The target is a FeoA-like domain-containing protein from unclassified Candidatus Aminicenantes, part of a family associated with ferrous iron transport. The binding site is a largely hydrophobic surface made of strands, flanking helices and loops.

The target sequence, which may be one domain of the protein: MISLLEAPQDKPLRIVAIQGPEGARRRLLSLGLRTGIMVELSSQAPFGGPVLVKDKEKGMCFALGRGIARRIQVDIVDGRK

The starting binder, a nanobody numbered sequentially along its chain: QVKLEESGGGLVQAGRSLRLSCAASEHFSGLIAMGWFRQAPGKERESVAVIGILIDEKSYADSVKGRFTISRDNAKKTLYLQMNSLKPEDTAVYYCAAISQEDVGKASWGQGTQVTVSS

Modelled complex:
Amino acid sequence: MISLLEAPQDKPLRIVAIQGPEGARRRLLSLGLRTGIMVELSSQAPFGGPVLVKDKEKGMCFALGRGIARRIQVDIVDGRK
Amino acid sequence: QVKLEESGGGLVQAGRSLRLSCAASEHFSGLIAMGWFRQAPGKERESVAVIGILIDEKSYADSVKGRFTISRDNAKKTLYLQMNSLKPEDTAVYYCAAISQEDVGKASWGQGTQVTVSS
């Protein structure tokens, strides 16, 4: 597993852990960012600062600061399954 | 598509303050992020401050940290930029921008408001 901040862009990813304080984790959970979901790190960054993350199931995009993104751990999903 | 209108610019002496406002045509709940950008004559447009809408996380350009504050009022559908300790180097047209969930790769831009800081 790797940090979302270090993950390849425009590839399917699965959230496997969210680190950090309970309050920050609960905020992410309330928005549907939880372990087990599929996300994608967008290669488009029109604002330059935060990363854009797409929830593949719901189609929603989120702007996440790099500190938050670093605490989200993901696996790269591939077709070997 | 969200429409954005900036206000609050003007001519101000160095060391003074201004507050910019950006009125949005729609509630912020459909947006991914909003921000303030600026462009001085002959220079490229640069990011000044950005706020993520759902996470409410703020970031700033190094040149404005500690002097500028981005904030918003969801009920008024208004984004703010408080600019303190202004310098002549802050002279620029300031733009409000937003990224919508409906078109992630394309920002919506306001028309801009001129800020001129005299020494």
């Amino acid at each position: 597993m790797i940090s979302l901040l270090e993950a390849p862009q425009d590839k399917p990813l699965r959230i496997v852990a969210i680190q950090g304080p309970e309050g920050a984790r609960r905020r992410l959970l309330s928005l549907g960012l939880r372990t087990g979901i599929m996300v994608e790190l967008s290669s488009q960054a029109p604002f330059g600062g935060p990363v854009l993350v797409k929830d593949k199931e719901k189609g929603m995009c989120f702007a996440l600061g790099r500190g938050i993104a670093r605490r989200i751990q993901v696996d790269i999903v591939d077709g070997r399954k | 598509q969200v429409k954005l209108e900036e206000s609050g610019g003007g001519l101000v002496q160095a060391g003074r303050s201004l507050r910019l406002s950006c009125a949005a045509s729609e509630h912020f709940s459909g947006l991914i992020a909003m921000g303030w950008f600026r462009q001085a004559p002959g220079k490229e447009r640069e990011s000044v401050a950005v706020i993520g809408i759902l996470i409410d996380e703020k970031s700033y350009a190094d040149s404005v940290k500690g002097r500028f504050t981005i904030s918003r009022d969801n009920a008024k559908k208004t984004l703010y930029l408080q600019m303190n300790s202004l310098k002549p180097e802050d002279t620029a047209v300031y733009y409000c921008a937003a990224i919508s969930q409906e078109d992630v790769g394309k920002a919506s831009w306001g028309q801009g408001t001129q800020v001129t800081v005299s020494s």

All structures and binding effects here are computed rather than measured.

At the start, the binder's A33, F37, V50, A97 and I99 gather around F47 in a target loop. Binder I32, L54, Q101 and V104 meet the target strand running from C61 to A63. Nearby, binder I55 rests against target L31 and L64, and binder E57 hydrogen-bonds to the backbone of target G65. Each step mutates the template, meaning the best design so far.

## Step 1: position 54

The variant with L to R at position 54, in CDR2, is predicted to bind better. Leucine touches target F62, while arginine keeps that contact and adds M60, probably because its longer chain reaches farther along the strand. R54 joins the template.

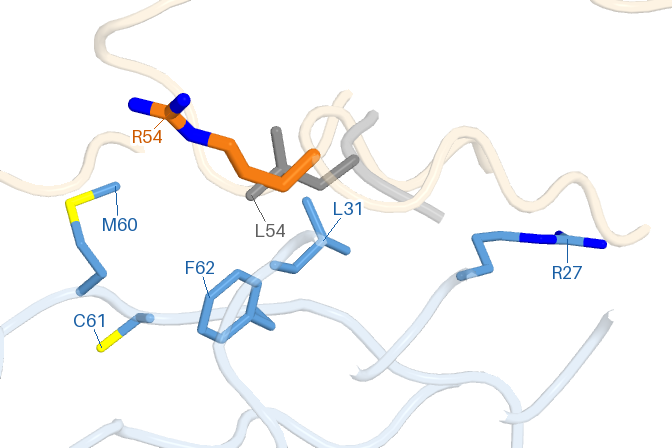
L to R at binder position 54, with the old side chain gray, the new one orange, and target residues including M60 and F62 blue. The close-ups each come from a single predicted structure, whose polar contacts are dashed; the text counts only contacts that most of the models share.

## Step 2: positions 32 and 105

For I to M at position 32 with G to T at position 105, the predicted change in binding is a large decrease. In the template, I32 lies across target C61, F62 and A63, and G105 grazes target Q44. The variant has no reliable pose, and neither mutation can be blamed alone.

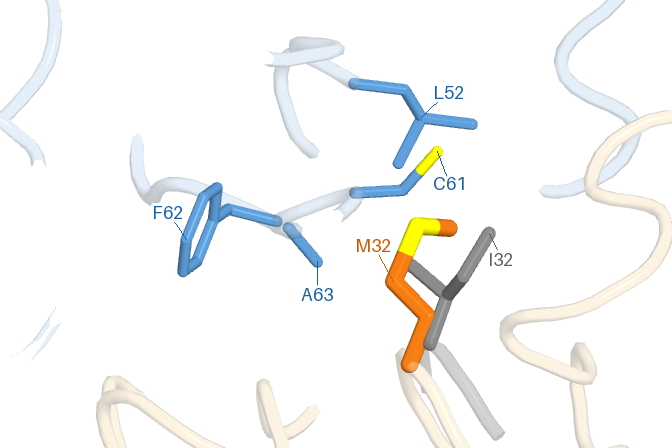
I to M at position 32, beside target L52, C61, F62 and A63.

## Step 3: positions 97 and 99

With A to V at position 97 and I to F at position 99, much predicted affinity is lost. Both original CDR3 residues sit against target F47, and I99 also meets target P46. Enlarging both may crowd that loop, though the variant's placement is too uncertain to show it.

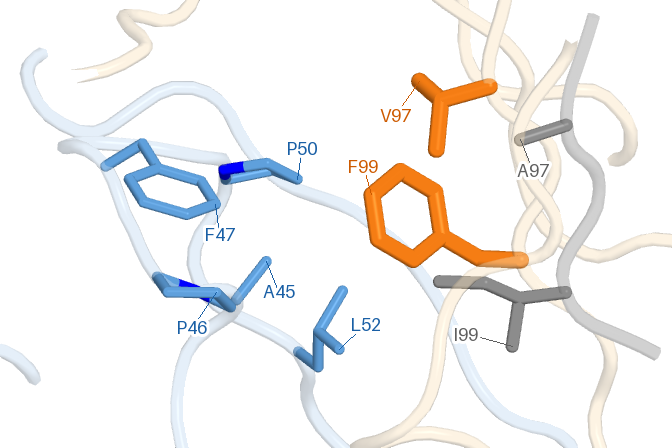
A to V at position 97 and I to F at position 99, near target P46 and F47.

## Step 4: position 34

M to F at position 34, in CDR1, comes out as detrimental to modelled binding. Either side chain only brushes target F47, so the contacts do not explain the loss.

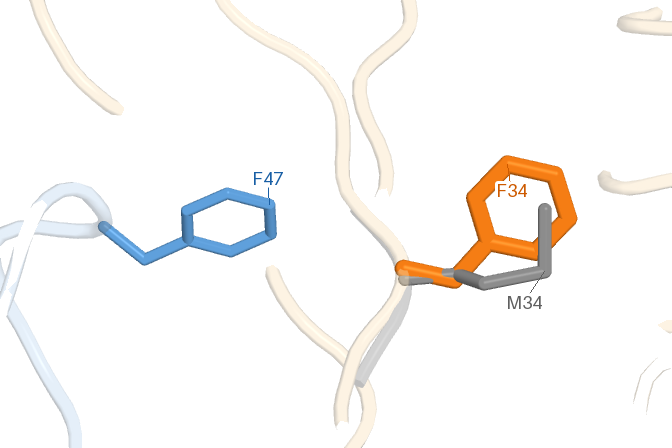
M to F at position 34, with target F47.

## Step 5: positions 52 and 55

G to S at position 52 plus I to G at position 55 brings a steep decrease in predicted binding. The template's G52 skims target A63, while I55 nestles against target L31, F62 and L64. No dependable pose emerges. Removing that hydrophobic side chain is a plausible cause, but serine may contribute.

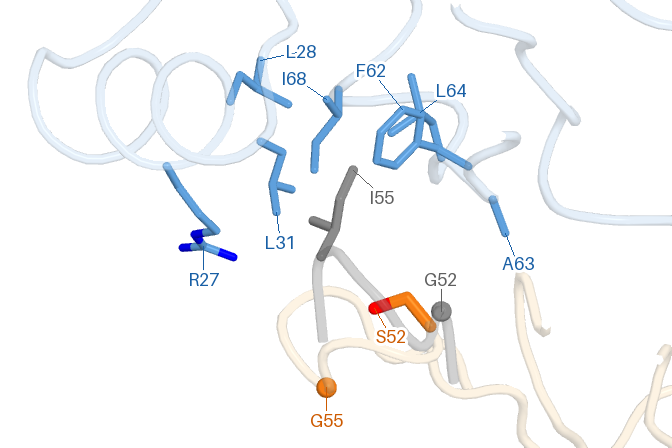
G to S at position 52 and I to G at position 55, laid onto the earlier pose near target L31, F62, A63 and L64.

## Step 6: positions 35 and 98

As a result of G to V at position 35 and A to R at position 98, expected affinity falls sharply. Both small originals lie at the fringe of target F47. The variant cannot be placed with confidence, perhaps because larger residues disturb the binder surface that receives this ring.

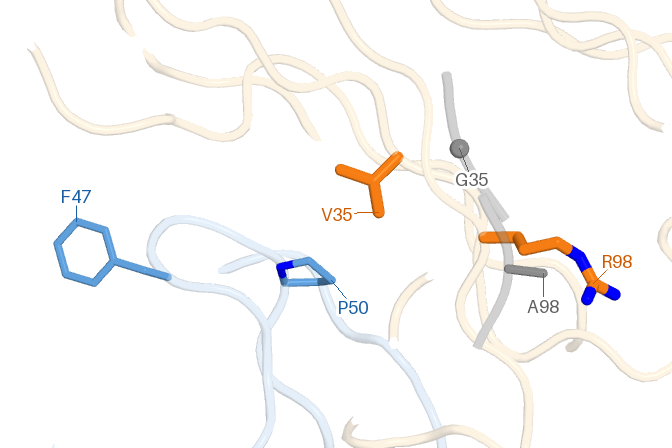
G to V at position 35 and A to R at position 98, with target F47 and P50.

## Step 7: position 55

I to P at position 55 is predicted to be highly detrimental. Isoleucine's contacts with target L31, F62 and L64 give way to an uncertain pose. Proline has less reach and restricts the backbone, and either could spoil the fit of CDR2.

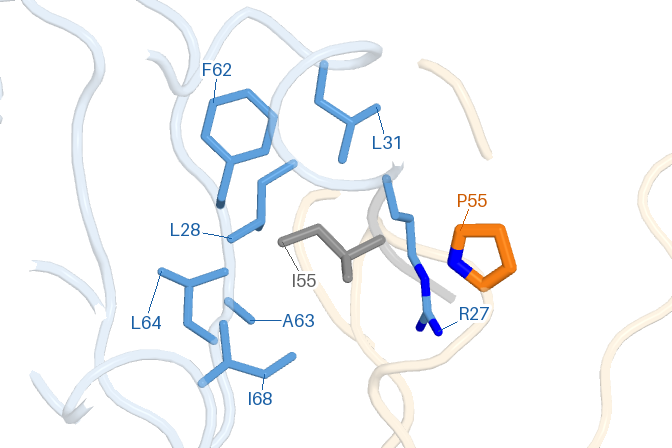
I to P at position 55, laid onto the earlier pose near target L31, F62 and L64.

## Step 8: position 32

For I to L at position 32, computed binding shows a large decrease. Isoleucine covers target C61, F62 and A63, whereas the leucine variant finds no convincing pose. The two are equal in size, which suggests that shape matters: isoleucine branches at the beta carbon, next to the backbone, and leucine one carbon farther out.

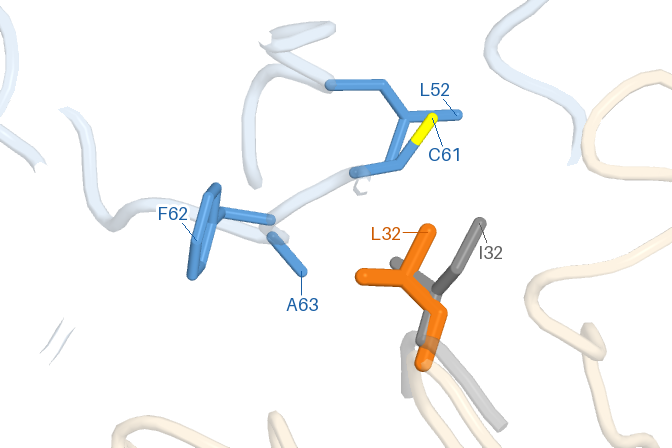
I to L at position 32, facing target L52, C61, F62 and A63.

## Step 9: positions 31 and 32

With L to I at position 31 and I to V at position 32, the binder gains predicted affinity. Its residue 31 makes no lasting target contact in either form. V32 retains target C61, F62 and A63, while binder I55 trades target F62 for L28. Valine may fit because it keeps the beta branch, although the gain belongs to the pair. Both mutations are carried forward.

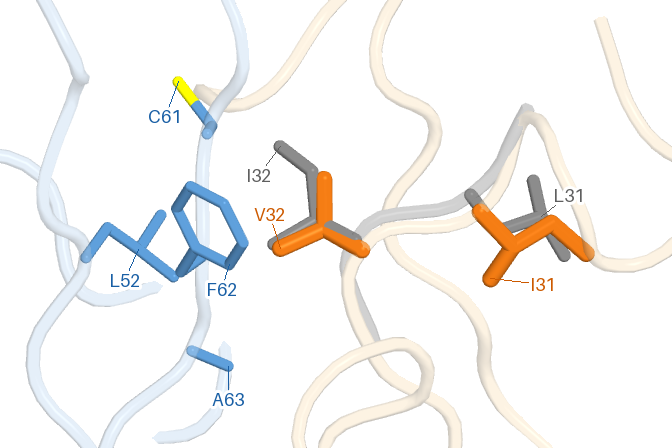
L to I at position 31 and I to V at position 32, with target C61, F62 and A63.

## Step 10: position 98

The variant with A to F at position 98 is predicted to bind far worse. Alanine hardly reaches target F47, and with phenylalanine the complex is poorly defined. Together with the earlier arginine variant, this hints that there is little room here.

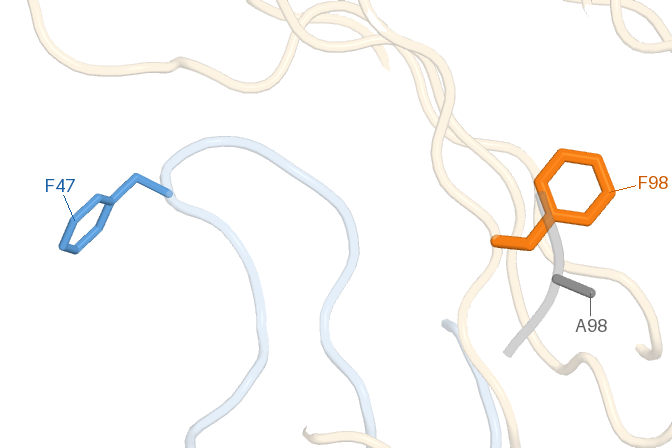
A to F at position 98, near target F47.

## Step 11: positions 97 and 99

A to R at position 97 with I to M at position 99 greatly decreases modelled binding. In the template, A97 meets target F47, and I99 meets target P46, F47 and L52. There is no trustworthy new pose, but a bulky charge beside the ring, or a more flexible neighbour, could unsettle this hydrophobic cluster.

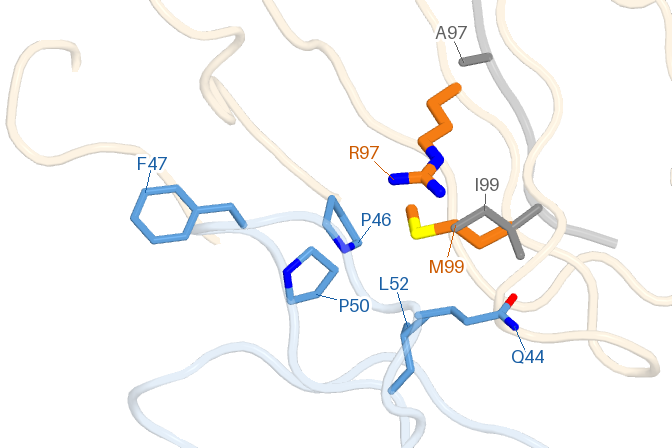
A to R at position 97 and I to M at position 99, around target P46, F47 and L52.

## Step 12: positions 50 and 99

V to Y at position 50 and I to L at position 99 together cost a great deal of predicted affinity. Tyrosine keeps valine's contact with target F47 and adds G49 and P50, while leucine keeps isoleucine's partners.

Elsewhere, binder R54 and Q101 gain hydrogen bonds to the target backbone, I55 swaps target L28 for F62, and Q101 loses target M60. These contacts do not explain the drop, and they show that added contacts need not mean a better design.

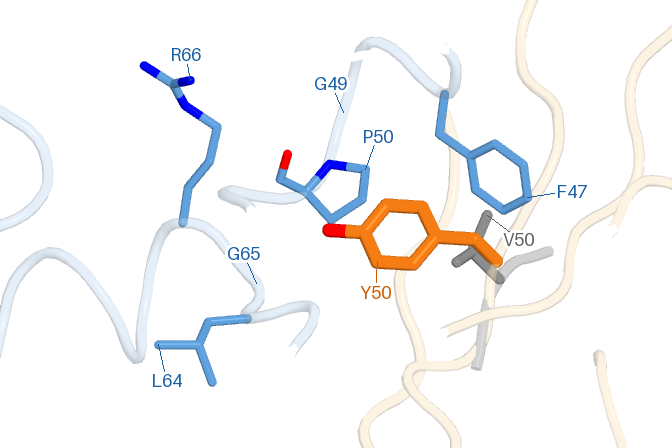
V to Y at position 50, beside target F47, G49 and P50.

## Step 13: position 35

G to L at position 35 is strongly detrimental to computed binding. Glycine makes only glancing contact with target F47, and the leucine variant has no settled placement. As with valine earlier, a side chain here may take space needed for packing around the ring.

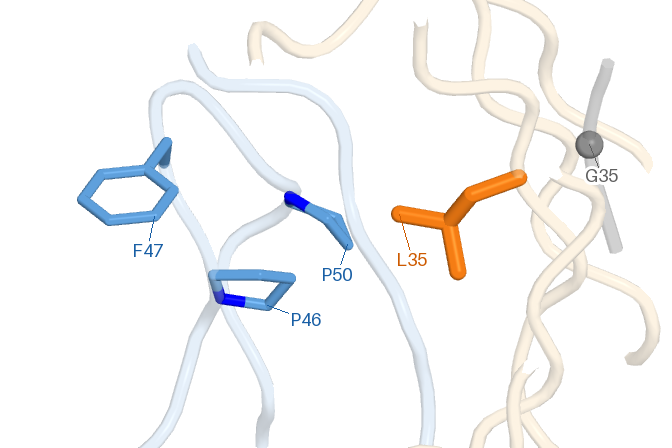
G to L at position 35, with target P46, F47 and P50.

## Step 14: positions 102 and 105

For E to R at position 102 with G to T at position 105, the predicted change in binding is an increase. Glycine only grazes target Q44 and P46, whereas threonine settles against Q44. Binder residue 102 has no consistent contact before or after, but its charge reversal could still matter, so the credit cannot be divided.

Both mutations enter the template. Since T105 is accommodated here, methionine looks the likelier culprit in step 2.

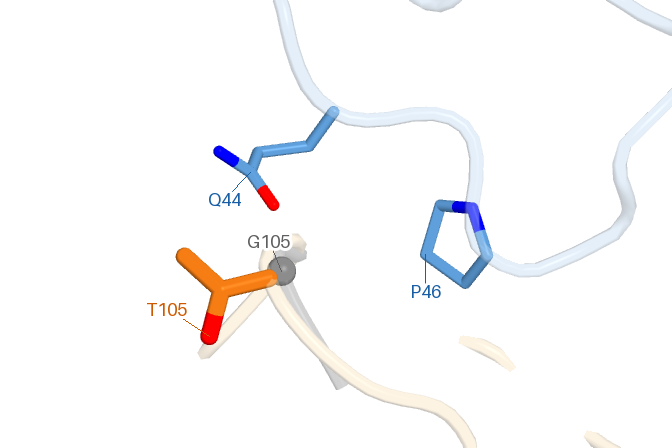
G to T at position 105, beside target Q44 and P46.

## Step 15: position 54

As a result of R to I at position 54, predicted affinity drops steeply. Both residues touch target M60 and F62. Among other shifts, binder V104 loses target L52, and I55 exchanges packing against target R27 for a hydrogen bond from its own backbone. The contacts give no clear cause, but arginine now outperforms both leucine and isoleucine, perhaps through length or charge.

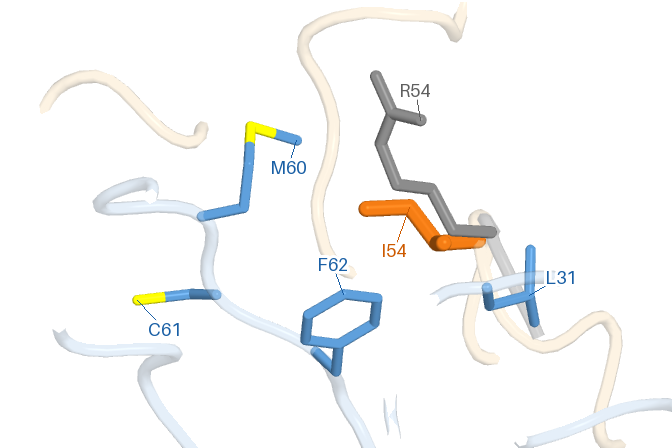
R to I at position 54, with target L31, M60, C61 and F62.

## Step 16: position 32

The variant with V to T at position 32 is expected to bind far worse. Threonine still meets target C61, F62 and A63, though binder I55 loses target R27. The mutation preserves shape while replacing a methyl with a hydroxyl, so the likely cost is burying a polar group against a hydrophobic patch.

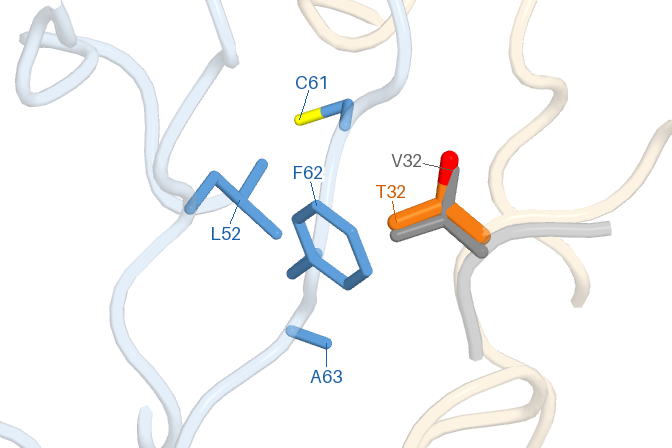
V to T at position 32, facing target L52, C61, F62 and A63.

## Step 17: positions 57 and 104

E to H at position 57 plus V to N at position 104 gives a large decrease in predicted binding. Histidine touches target G65 but lacks glutamate's hydrogen bond to it and its contact with target I68. Asparagine keeps target C61 but gives up L52. Binder T105 and A107 also lose target Q44 and F47, respectively. Either the missing bond or the reduced hydrophobic packing could be responsible.

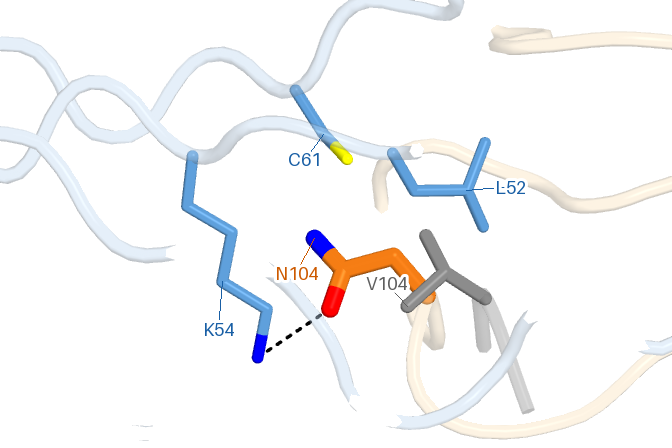
V to N at position 104, near target L52, K54 and C61.

## Step 18: positions 52 and 55

With G to T at position 52 and I to L at position 55, modelled affinity is reduced. Threonine presses against target P50 and A63, where glycine only skims A63. Leucine retains target R27 and L31 but loses L64 and I68, and binder R54 loses target M60. The new packing may not repay these losses, though the two mutations cannot be separated.

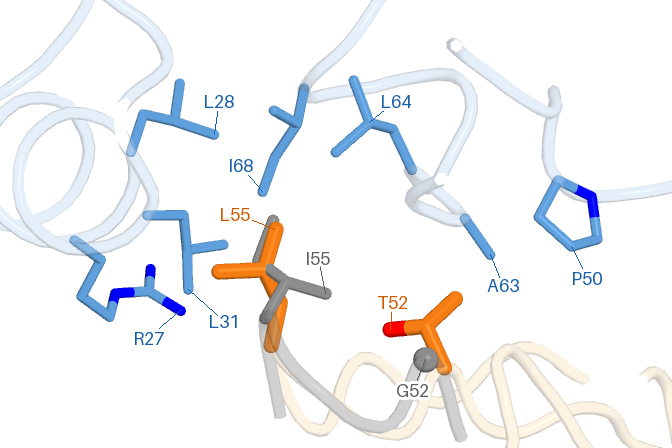
G to T at position 52 and I to L at position 55, among target R27, L31, P50, A63, L64 and I68.

## The final design

The best design is the template from step 14, which has a confidently modelled interface and is predicted to bind far better than the start. It carries L to I at position 31, I to V at position 32, L to R at position 54, E to R at position 102 and G to T at position 105.

Its sequence: QVKLEESGGGLVQAGRSLRLSCAASEHFSGIVAMGWFRQAPGKERESVAVIGIRIDEKSYADSVKGRFTISRDNAKKTLYLQMNSLKPEDTAVYYCAAISQRDVTKASWGQGTQVTVSS

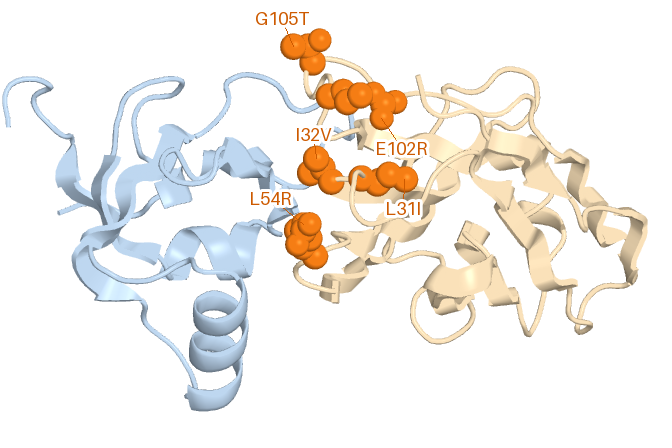
The whole final complex, with the target pale blue, the binder pale orange and side chains that differ from the start as orange spheres.

## What this target wants

The predictions favor a snug hydrophobic pocket for target F47, built from binder A33, F37, V50, A97, I99 and A107, with small G35 and A98 at its edge.

Along the target strand, they favor a nonpolar, beta-branched residue at binder position 32 and arginine at 54. Binder Q101 supplies a hydrogen bond to the backbone of target C61, and V104 covers target L52 and C61. Toward the helices, the preferred design keeps hydrophobic I55 against target R27, L31, L64 and I68, and E57 bonded to the backbone of target G65. At the rim, binder T105 against target Q44 is favored in combination with R102.

The changes to avoid, by these predictions, are extra bulk around target F47, a polar or differently branched residue at binder position 32, and replacements that give up the contacts of binder I55, E57 or V104.